# Side-chain swaps in a nanobody against collagen VII

Let's begin with a glutamate. It sits on a strand of our target, a fibronectin type-III domain of the human collagen alpha-1(VII) chain, and the starting nanobody cups it with the backbone of its CDR2 loop.

Here is the target: PVTDLQATELPGQRVRVSWSPVPGATQYRIIVRSTQGVERTLVLPGSQTAFDLDDVQAGLSYTVRVSARVGPREGSASVLTVRREPET

And here is the starting nanobody: QVKLQESGGGLVQPGESLTLSCAVSVRLTPDIDLGWYRQAPGKQREMVASIGYYGIMAYLDSVKGRFTVSRDNTKNTVKLQMNSLKPEDTAIYYCNAQLLKDDTIEQYWGQGTQVTVSS

Computed backbone of the complex, before any changes:
Amino acid sequence: PVTDLQATELPGQRVRVSWSPVPGATQYRIIVRSTQGVERTLVLPGSQTAFDLDDVQAGLSYTVRVSARVGPREGSASVLTVRREPET
Amino acid sequence: QVKLQESGGGLVQPGESLTLSCAVSVRLTPDIDLGWYRQAPGKQREMVASIGYYGIMAYLDSVKGRFTVSRDNTKNTVKLQMNSLKPEDTAIYYCNAQLLKDDTIEQYWGQGTQVTVSS
């Protein structure tokens, strides 16, 4: 599984999600699902260990699942939740 | 240069609560992300929760709903409220600050505070 999965707030209601490189990974699969039910899938090359989650909307939560692919095998996903409070 | 000091750890029974607090030696500006990480014996360090200046939070999936992170920019503190504690939450908990500068992130760490949940 992916280790050291973490998130850093960036300007403009964006979040950088990053993790430690998995030895031998050829790809990373990213699944982002919001509490509104919108789901997006990204596939990254094995050389890329971060991506930016743009336009984090007030009042929503986003589940971010990251798994590494080593050749034909895909490991277990590591998961974090990104949340932004409703506007006041 | 950025110093972080944790407090609030201890030994508790399953189901009990603890509040961790961290004092930060610098003024909390928009370029500073704060968070809590933990490391159990024999395991890799993992992010438990983080909170940015504008209030975007992130949680490890296994603790969401039980743990709440907060920051007080006027008191230069970040806190972690840990409810419904389980033996698997046993770890050294570290306060972390991440300073974003020109797409580079500098990280600073506290010394850690032990949280032990008896089985």
């Amino acid at each position: 599984p992916v280790t050291d999965l973490q998130a850093t707030e960036l300007p403009g209601q964006r979040v950088r999600v990053s993790w430690s490189p998995v030895p031998g990974a050829t790809q990373y699969r990213i699944i982002v699902r919001s509490t509104q039910g919108v789901e997006r899938t990204l596939v990254l090359p094995g050389s890329q260990t971060a991506f930016d989650l743009d336009d984090v909307q007030a009042g929503l939560s986003y589940t971010v699942r990251v798994s590494a692919r080593v050749g034909p095998r895909e490991g277990s996903a590591s998961v974090l939740t990104v949340r932004r409070e409703p506007e006041t | 240069q950025v110093k972080l000091q944790e407090s609030g750890g201890g030994l508790v029974q399953p189901g009990e609560s603890l509040t961790l607090s961290c004092a930060v030696s610098v003024r909390l500006t928009p370029d500073i992300d704060l968070g809590w990480y933990r490391q159990a014996p024999g395991k890799q360090r993992e992010m438990v929760a983080s909170i940015g200046y504008y209030g975007i939070m992130a949680y490890l999936d296994s603790v969401k709903g039980r743990f709440t992170v907060s920051r007080d920019n006027t008191k230069n503190t970040v806190k972690l409220q840990m409810n419904s504690l389980k033996p698997e939450d046993t770890a050294i908990y570290y306060c972390n600050a991440q300073l974003l500068k020109d797409d580079t992130i500098e990280q600073y760490w506290g010394q850690g505070t032990q949280v032990t949940v008896s089985s």

Every structure and outcome we discuss is a computed prediction, with no experiment behind it. Numbering runs sequentially along each chain and follows no antibody scheme.

Our glutamate is target E9, and binder residues 53 to 56 form the cup. Binder M57, Y59 and D61 then pair backbone to backbone with target R83, T81 and V79, like neighboring strands in a sheet, while CDR3 reaches target Q6 and T8. Each design is built on the best so far, the current lead, and compared with it.

## S50I/I56F/Y59R

The predicted effect of S50I/I56F/Y59R on binding is strongly unfavorable. In the current lead, CDR2's S50 hydrogen-bonds to the backbone of target A7, I56 nestles among target E9, Q13, V15, V56 and R84, and Y59 pairs with target T81. The variant has no reliable placement on the target. Larger side chains at 50 and 56 may crowd the interface, but we cannot single out a swap. We keep the starting design.

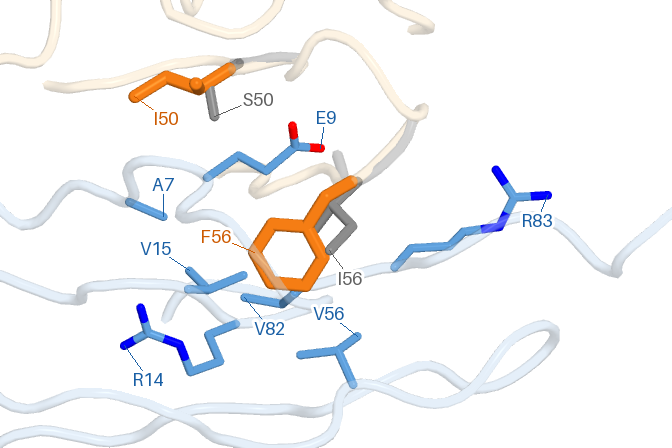
I56F and S50I, overlaid on the earlier pose, with old side chains gray, new ones orange, and target residues including A7, E9 and V15 blue. In every panel, a dashed line is a polar contact in that particular model; some don't hold up in repeat predictions, and the text doesn't count them.

## S50R/G52Y/I56G/L100H

Introduce S50R/G52Y/I56G/L100H and you get a steep decline in predicted binding. Beforehand, binder G52 grazes target E9, and L100 in CDR3 brushes target L10 and P11. Afterward, the complex is too uncertain to read. Adding bulk at 50 and 52 while removing the packed isoleucine plausibly spoils the fit, and none of these swaps is kept.

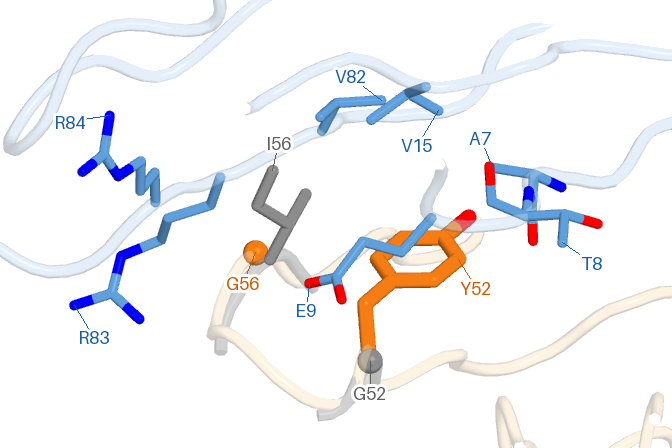
I56G and G52Y, overlaid on the earlier pose, near target A7, T8, E9 and V15.

## D33N/G55R/M57Y

The D33N/G55R/M57Y variant shows better predicted binding. In CDR1, N33 keeps the aspartate's contacts with target T8 and E9 without holding a negative charge beside that glutamate. In CDR2, R55 gives up glycine's backbone bond to target E9 and engages target E85 through backbone pairing, packing and a salt bridge. Binder Y57 preserves methionine's contacts with target R83 and E85 and adds a hydrogen bond to E85.

Each change makes chemical sense beside these acidic residues, though we cannot divide the credit. This becomes the current lead.

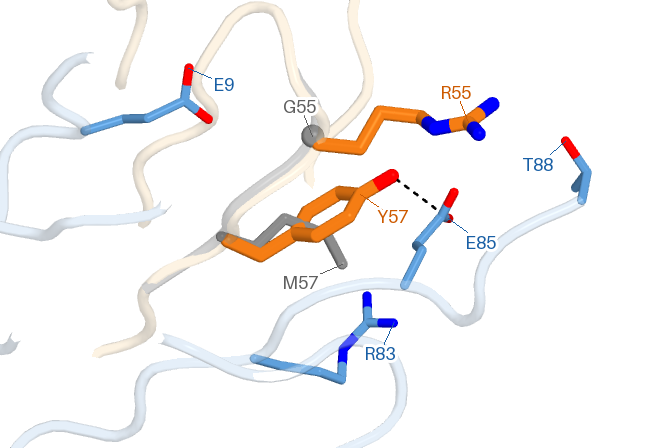
M57Y and G55R with target E9, R83 and E85.

## R55G/Y57A/L100G

For R55G/Y57A/L100G, the computed effect on binding is roughly neutral. Binder position 55 leaves target E85 and returns to E9, while A57 retains only its backbone bond to target R83. Binder G100 loses leucine's packing against target L10, and framework Q44 releases target T3. The contacts don't explain why so much can go at so little cost. The current lead stays.

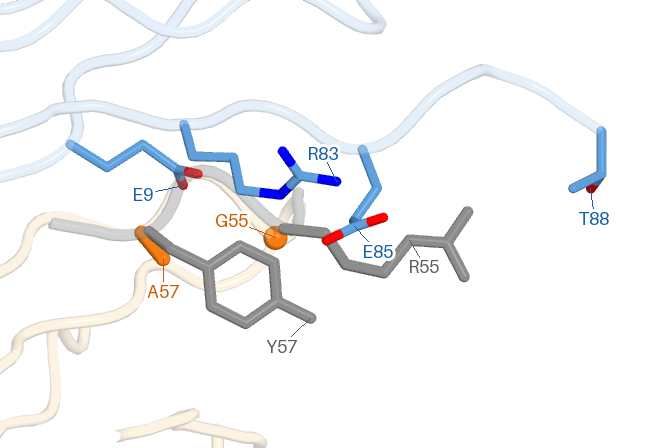
Y57A and R55G with target E9, R83 and E85.

## Y59Q

Make the swap Y59Q and modelled binding falls sharply. This CDR2 position still pairs with the backbone of target T81, but framework K64 no longer rests against that threonine. Perhaps the aromatic ring braces this stretch of the binder in a way a flexible glutamine cannot. We keep the tyrosine.

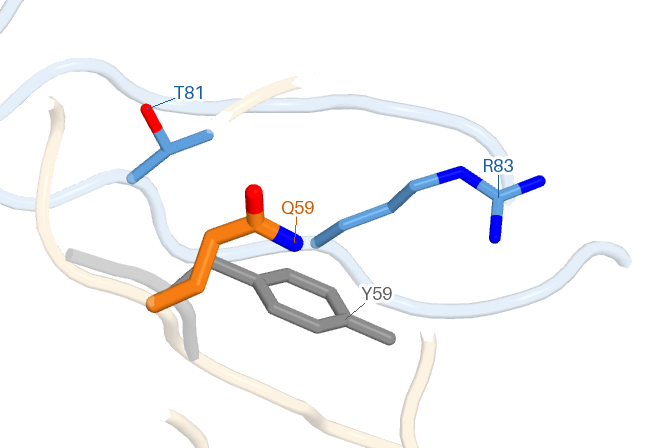
Y59Q beside target T81 and R83.

## Y54K

The Y54K variant shows much poorer predicted binding. You might expect a lysine to suit target E9, yet it forms no salt bridge and simply repeats tyrosine's backbone bond and packing. Those contacts leave the loss unexplained, although a positive charge next to binder R55 may be unwelcome. The swap is dropped.

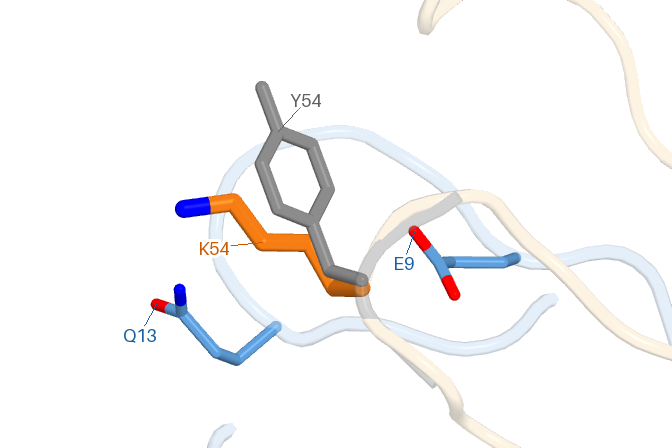
Y54K beside target E9 and Q13.

## Y54R

For Y54R, the predicted effect on binding is unfavorable, though less so than for lysine. Arginine also keeps the backbone bond and packing with target E9 without gaining a salt bridge. A nearby opposite charge is apparently no guarantee of a useful pairing, and the current lead is unchanged.

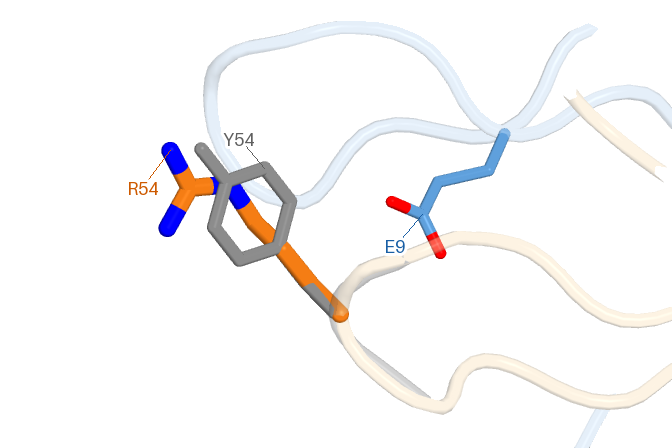
Y54R beside target E9.

## Q98R

Introduce Q98R and what you get is an improvement in predicted binding. In CDR3, glutamine hydrogen-bonds to target Q6 and T8. Arginine keeps the T8 bond and trades Q6 for the backbone of target A7. Its length and its donor-rich tip probably suit the oxygens along this strand. Because the swap comes alone, we can give it the credit, and R98 joins the current lead.

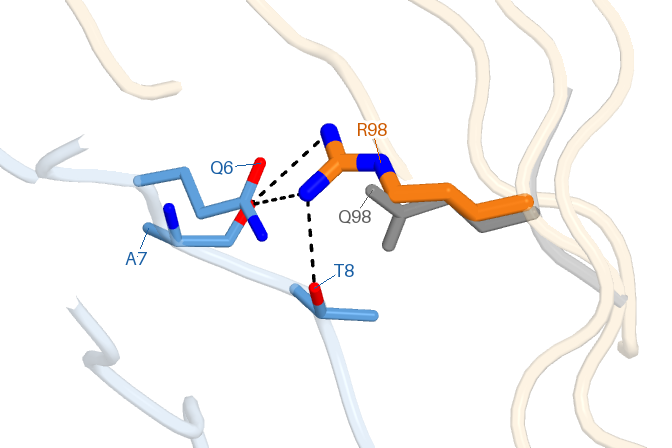
Q98R with target Q6, A7 and T8.

## Y54G/D103N/I105V/Q107D

The Y54G/D103N/I105V/Q107D variant shows better computed binding. Binder G54 sheds tyrosine's packing but keeps the backbone bond to target E9. In CDR3, position 103 has no lasting contact before or after, V105 loses isoleucine's contact with target T8, and D107 loses a glancing touch on target Q6. Binder R98 now lies against target T8, binder N33 withdraws from it, and binder Y53 lets go of target E9.

These are mostly losses, so the contacts hardly explain the gain. Glycine may let the CDR2 turn relax, but no design tests it alone. All four swaps go forward.

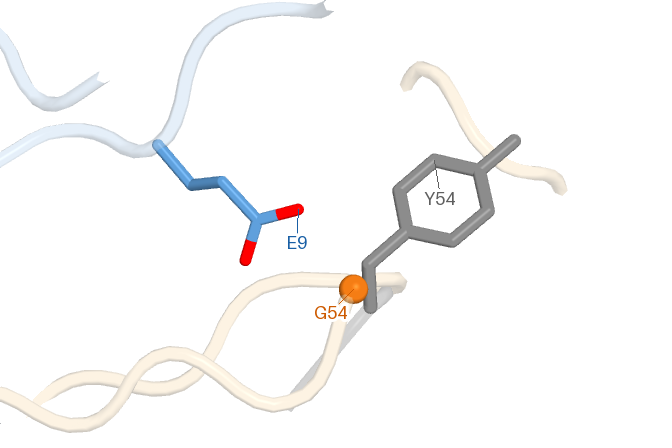
Y54G beside target E9.

## Y57W

The modelled effect of Y57W on binding is unfavorable. Tryptophan maintains the backbone pairing with target R83 and still leans on target E85, but it loses tyrosine's packing against R83 and its hydrogen bond to E85. The larger ring, with no hydroxyl, seems less able to serve both neighbors. Y57 stays.

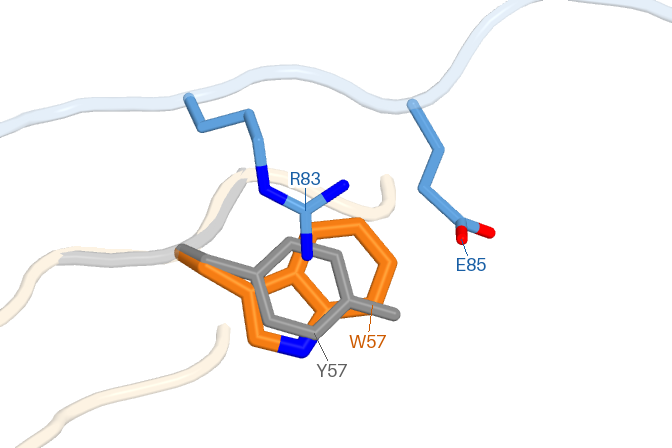
Y57W with target R83 and E85.

## S50T/G52N/I56F/L100I

Bring in S50T/G52N/I56F/L100I and predicted binding drops a long way. In the current lead, these positions meet target A7, E9, the patch around V15, and L10, respectively. The variant yields no trustworthy arrangement to compare. We have again enlarged binder residues 50 and 56, now along with 52, so crowding in CDR2 is a reasonable guess. Nothing is carried forward.

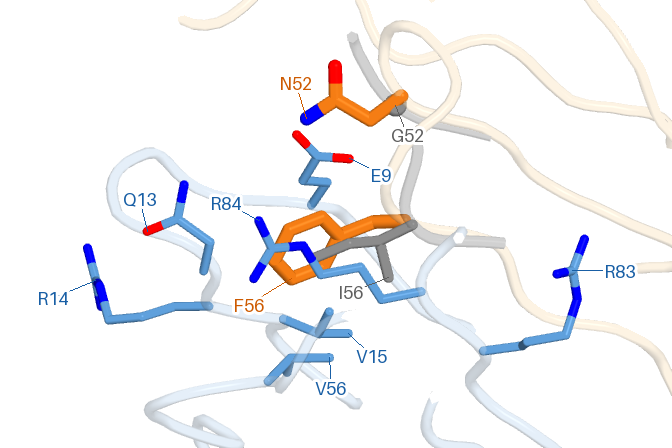
I56F and G52N, overlaid on the earlier pose, near target E9, Q13, V15 and R84.

## R55S/Y57D/R98G

The R55S/Y57D/R98G variant shows far poorer predicted binding. Its position on the target is unresolved, so we reason from what is removed: the side chains that hold target E85, and the arginine that, in the current lead, bonds to target Q6 and T8. Binder D57 would also put a negative charge near target E85. Any of these could contribute, and the current lead stands.

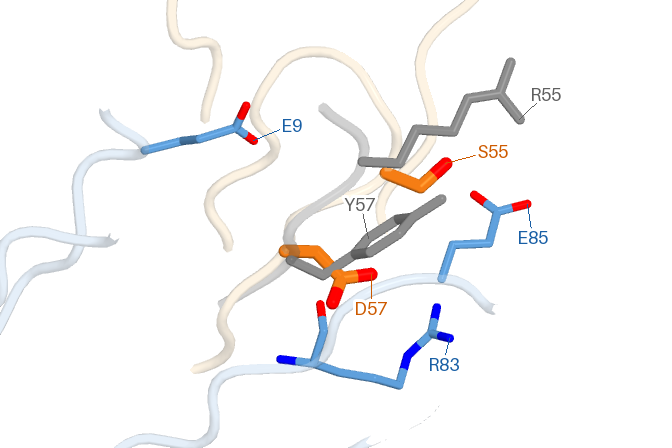
Y57D and R55S, overlaid on the earlier pose, near target E9, R83 and E85.

## G54Q/R55I/Y59S

For G54Q/R55I/Y59S, the expected effect on binding is heavily unfavorable. Binder Q54 adds packing against target E9, and binder Y53 regains its backbone bond there. But I55 only rests against target E85, without arginine's salt bridge or backbone pairing. Binder S59 still pairs with target T81, yet framework K64 leaves T81 and framework D61 loses its backbone bond to target V79.

That echoes Y59Q and suggests the ring supports its neighbors, although the other swaps may share the blame. We set this design aside.

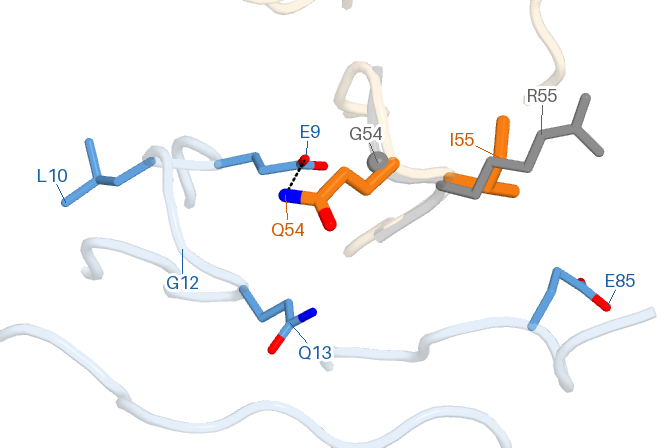
R55I and G54Q with target E9, Q13 and E85.

## G54N/Y57K/Y59F

Introduce G54N/Y57K/Y59F and you get essentially no shift in predicted binding. Binder N54 adds a hydrogen bond to target E9, and binder Y53 recovers its backbone bond to it. K57 keeps the backbone pairing with target R83, loses tyrosine's packing and forms a salt bridge with target E85, while binder R55 loses its hold on E85. Gains and losses may cancel.

Notice that with F59, both the backbone pairing and binder K64's packing at target T81 survive, as we would expect if the ring matters more than the hydroxyl. The current lead remains.

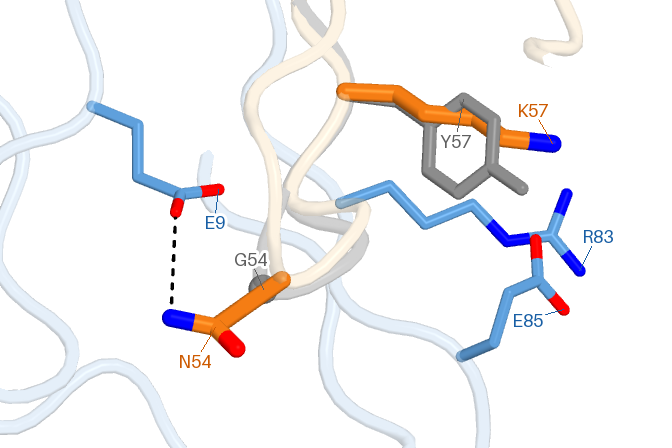
Y57K and G54N with target E9, R83 and E85.

## Y57I

The Y57I variant shows poorer modelled binding. Like tryptophan, isoleucine keeps the backbone bond to target R83 and contact with target E85, but gives up the R83 packing and the E85 hydrogen bond. Those losses may be the cost, though alanine loses them too in a combination that comes out level, so the explanation is incomplete. We retain tyrosine.

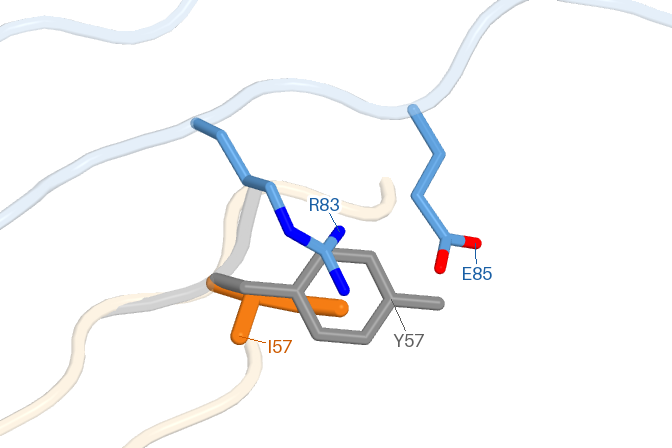
Y57I with target R83 and E85.

## R55G/I56N/T104G

The computed effect of R55G/I56N/T104G on binding is severely unfavorable. No dependable complex emerges. Binder T104 in CDR3 has no persistent contact to lose, and R55G, which removes the salt bridge to target E85, is tolerated in an earlier combination. Suspicion therefore falls on I56N, which offers a polar amide to target V15 and V56, though that remains an inference. These swaps are discarded.

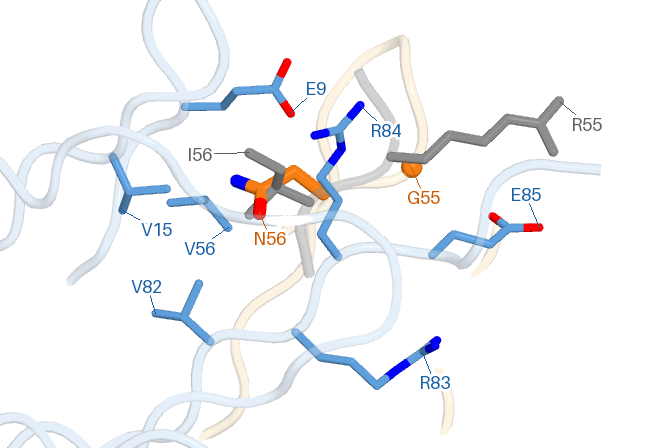
I56N and R55G, overlaid on the earlier pose, near target E9, V15, V56 and E85.

## What this target wants from a binder

The best design overall carries D33N/Y54G/G55R/M57Y/Q98R/D103N/I105V/Q107D. Its predicted binding is far better than the starting nanobody's, and its interface is modelled with confidence.

Here is its sequence: QVKLQESGGGLVQPGESLTLSCAVSVRLTPDINLGWYRQAPGKQREMVASIGYGRIYAYLDSVKGRFTVSRDNTKNTVKLQMNSLKPEDTAIYYCNARLLKDNTVEDYWGQGTQVTVSS

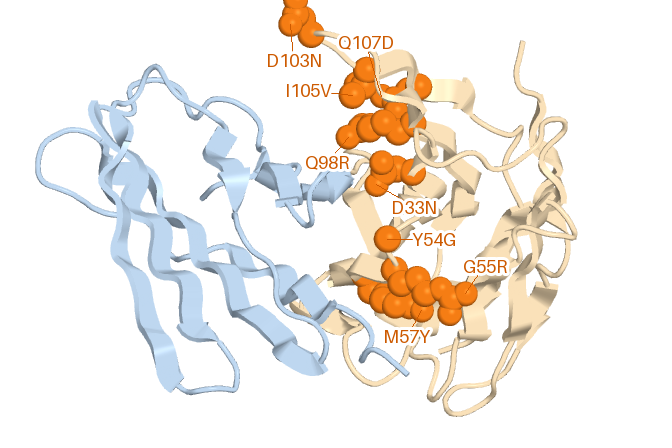
The whole final complex, with the target pale blue, the binder pale orange, and side chains that differ from the start as orange spheres.

The predictions favor a binder whose CDR2 backbone cups target E9 and whose residues 55, 57, 59 and 61 pair with target E85, R83, T81 and V79. Within that arrangement, they favor isoleucine at binder 56, against target V15 and V56, with small residues at binder 50 and 52. Every design altering those positions fares far worse, though always with several swaps at once.

At binder 59 the preference is for an aromatic ring, either tyrosine or, in one combination, phenylalanine. At binder 98 it is for arginine, reaching the target strand from Q6 to T8. Tyrosine at binder 57 outperforms tryptophan and isoleucine. Neutral N33 and small G54 beside target E9, and R55 beside target E85, belong to improving combinations, but none is established alone, and R55's salt bridge can sometimes be spared.

Finally, the predictions advise against lysine or arginine at binder 54, against trading the ring at 59 for a polar side chain, and against crowding or emptying the space around 56. Keeping the backbone bonds is not enough for predicted binding here, because the side chains along that backbone have to fit as well.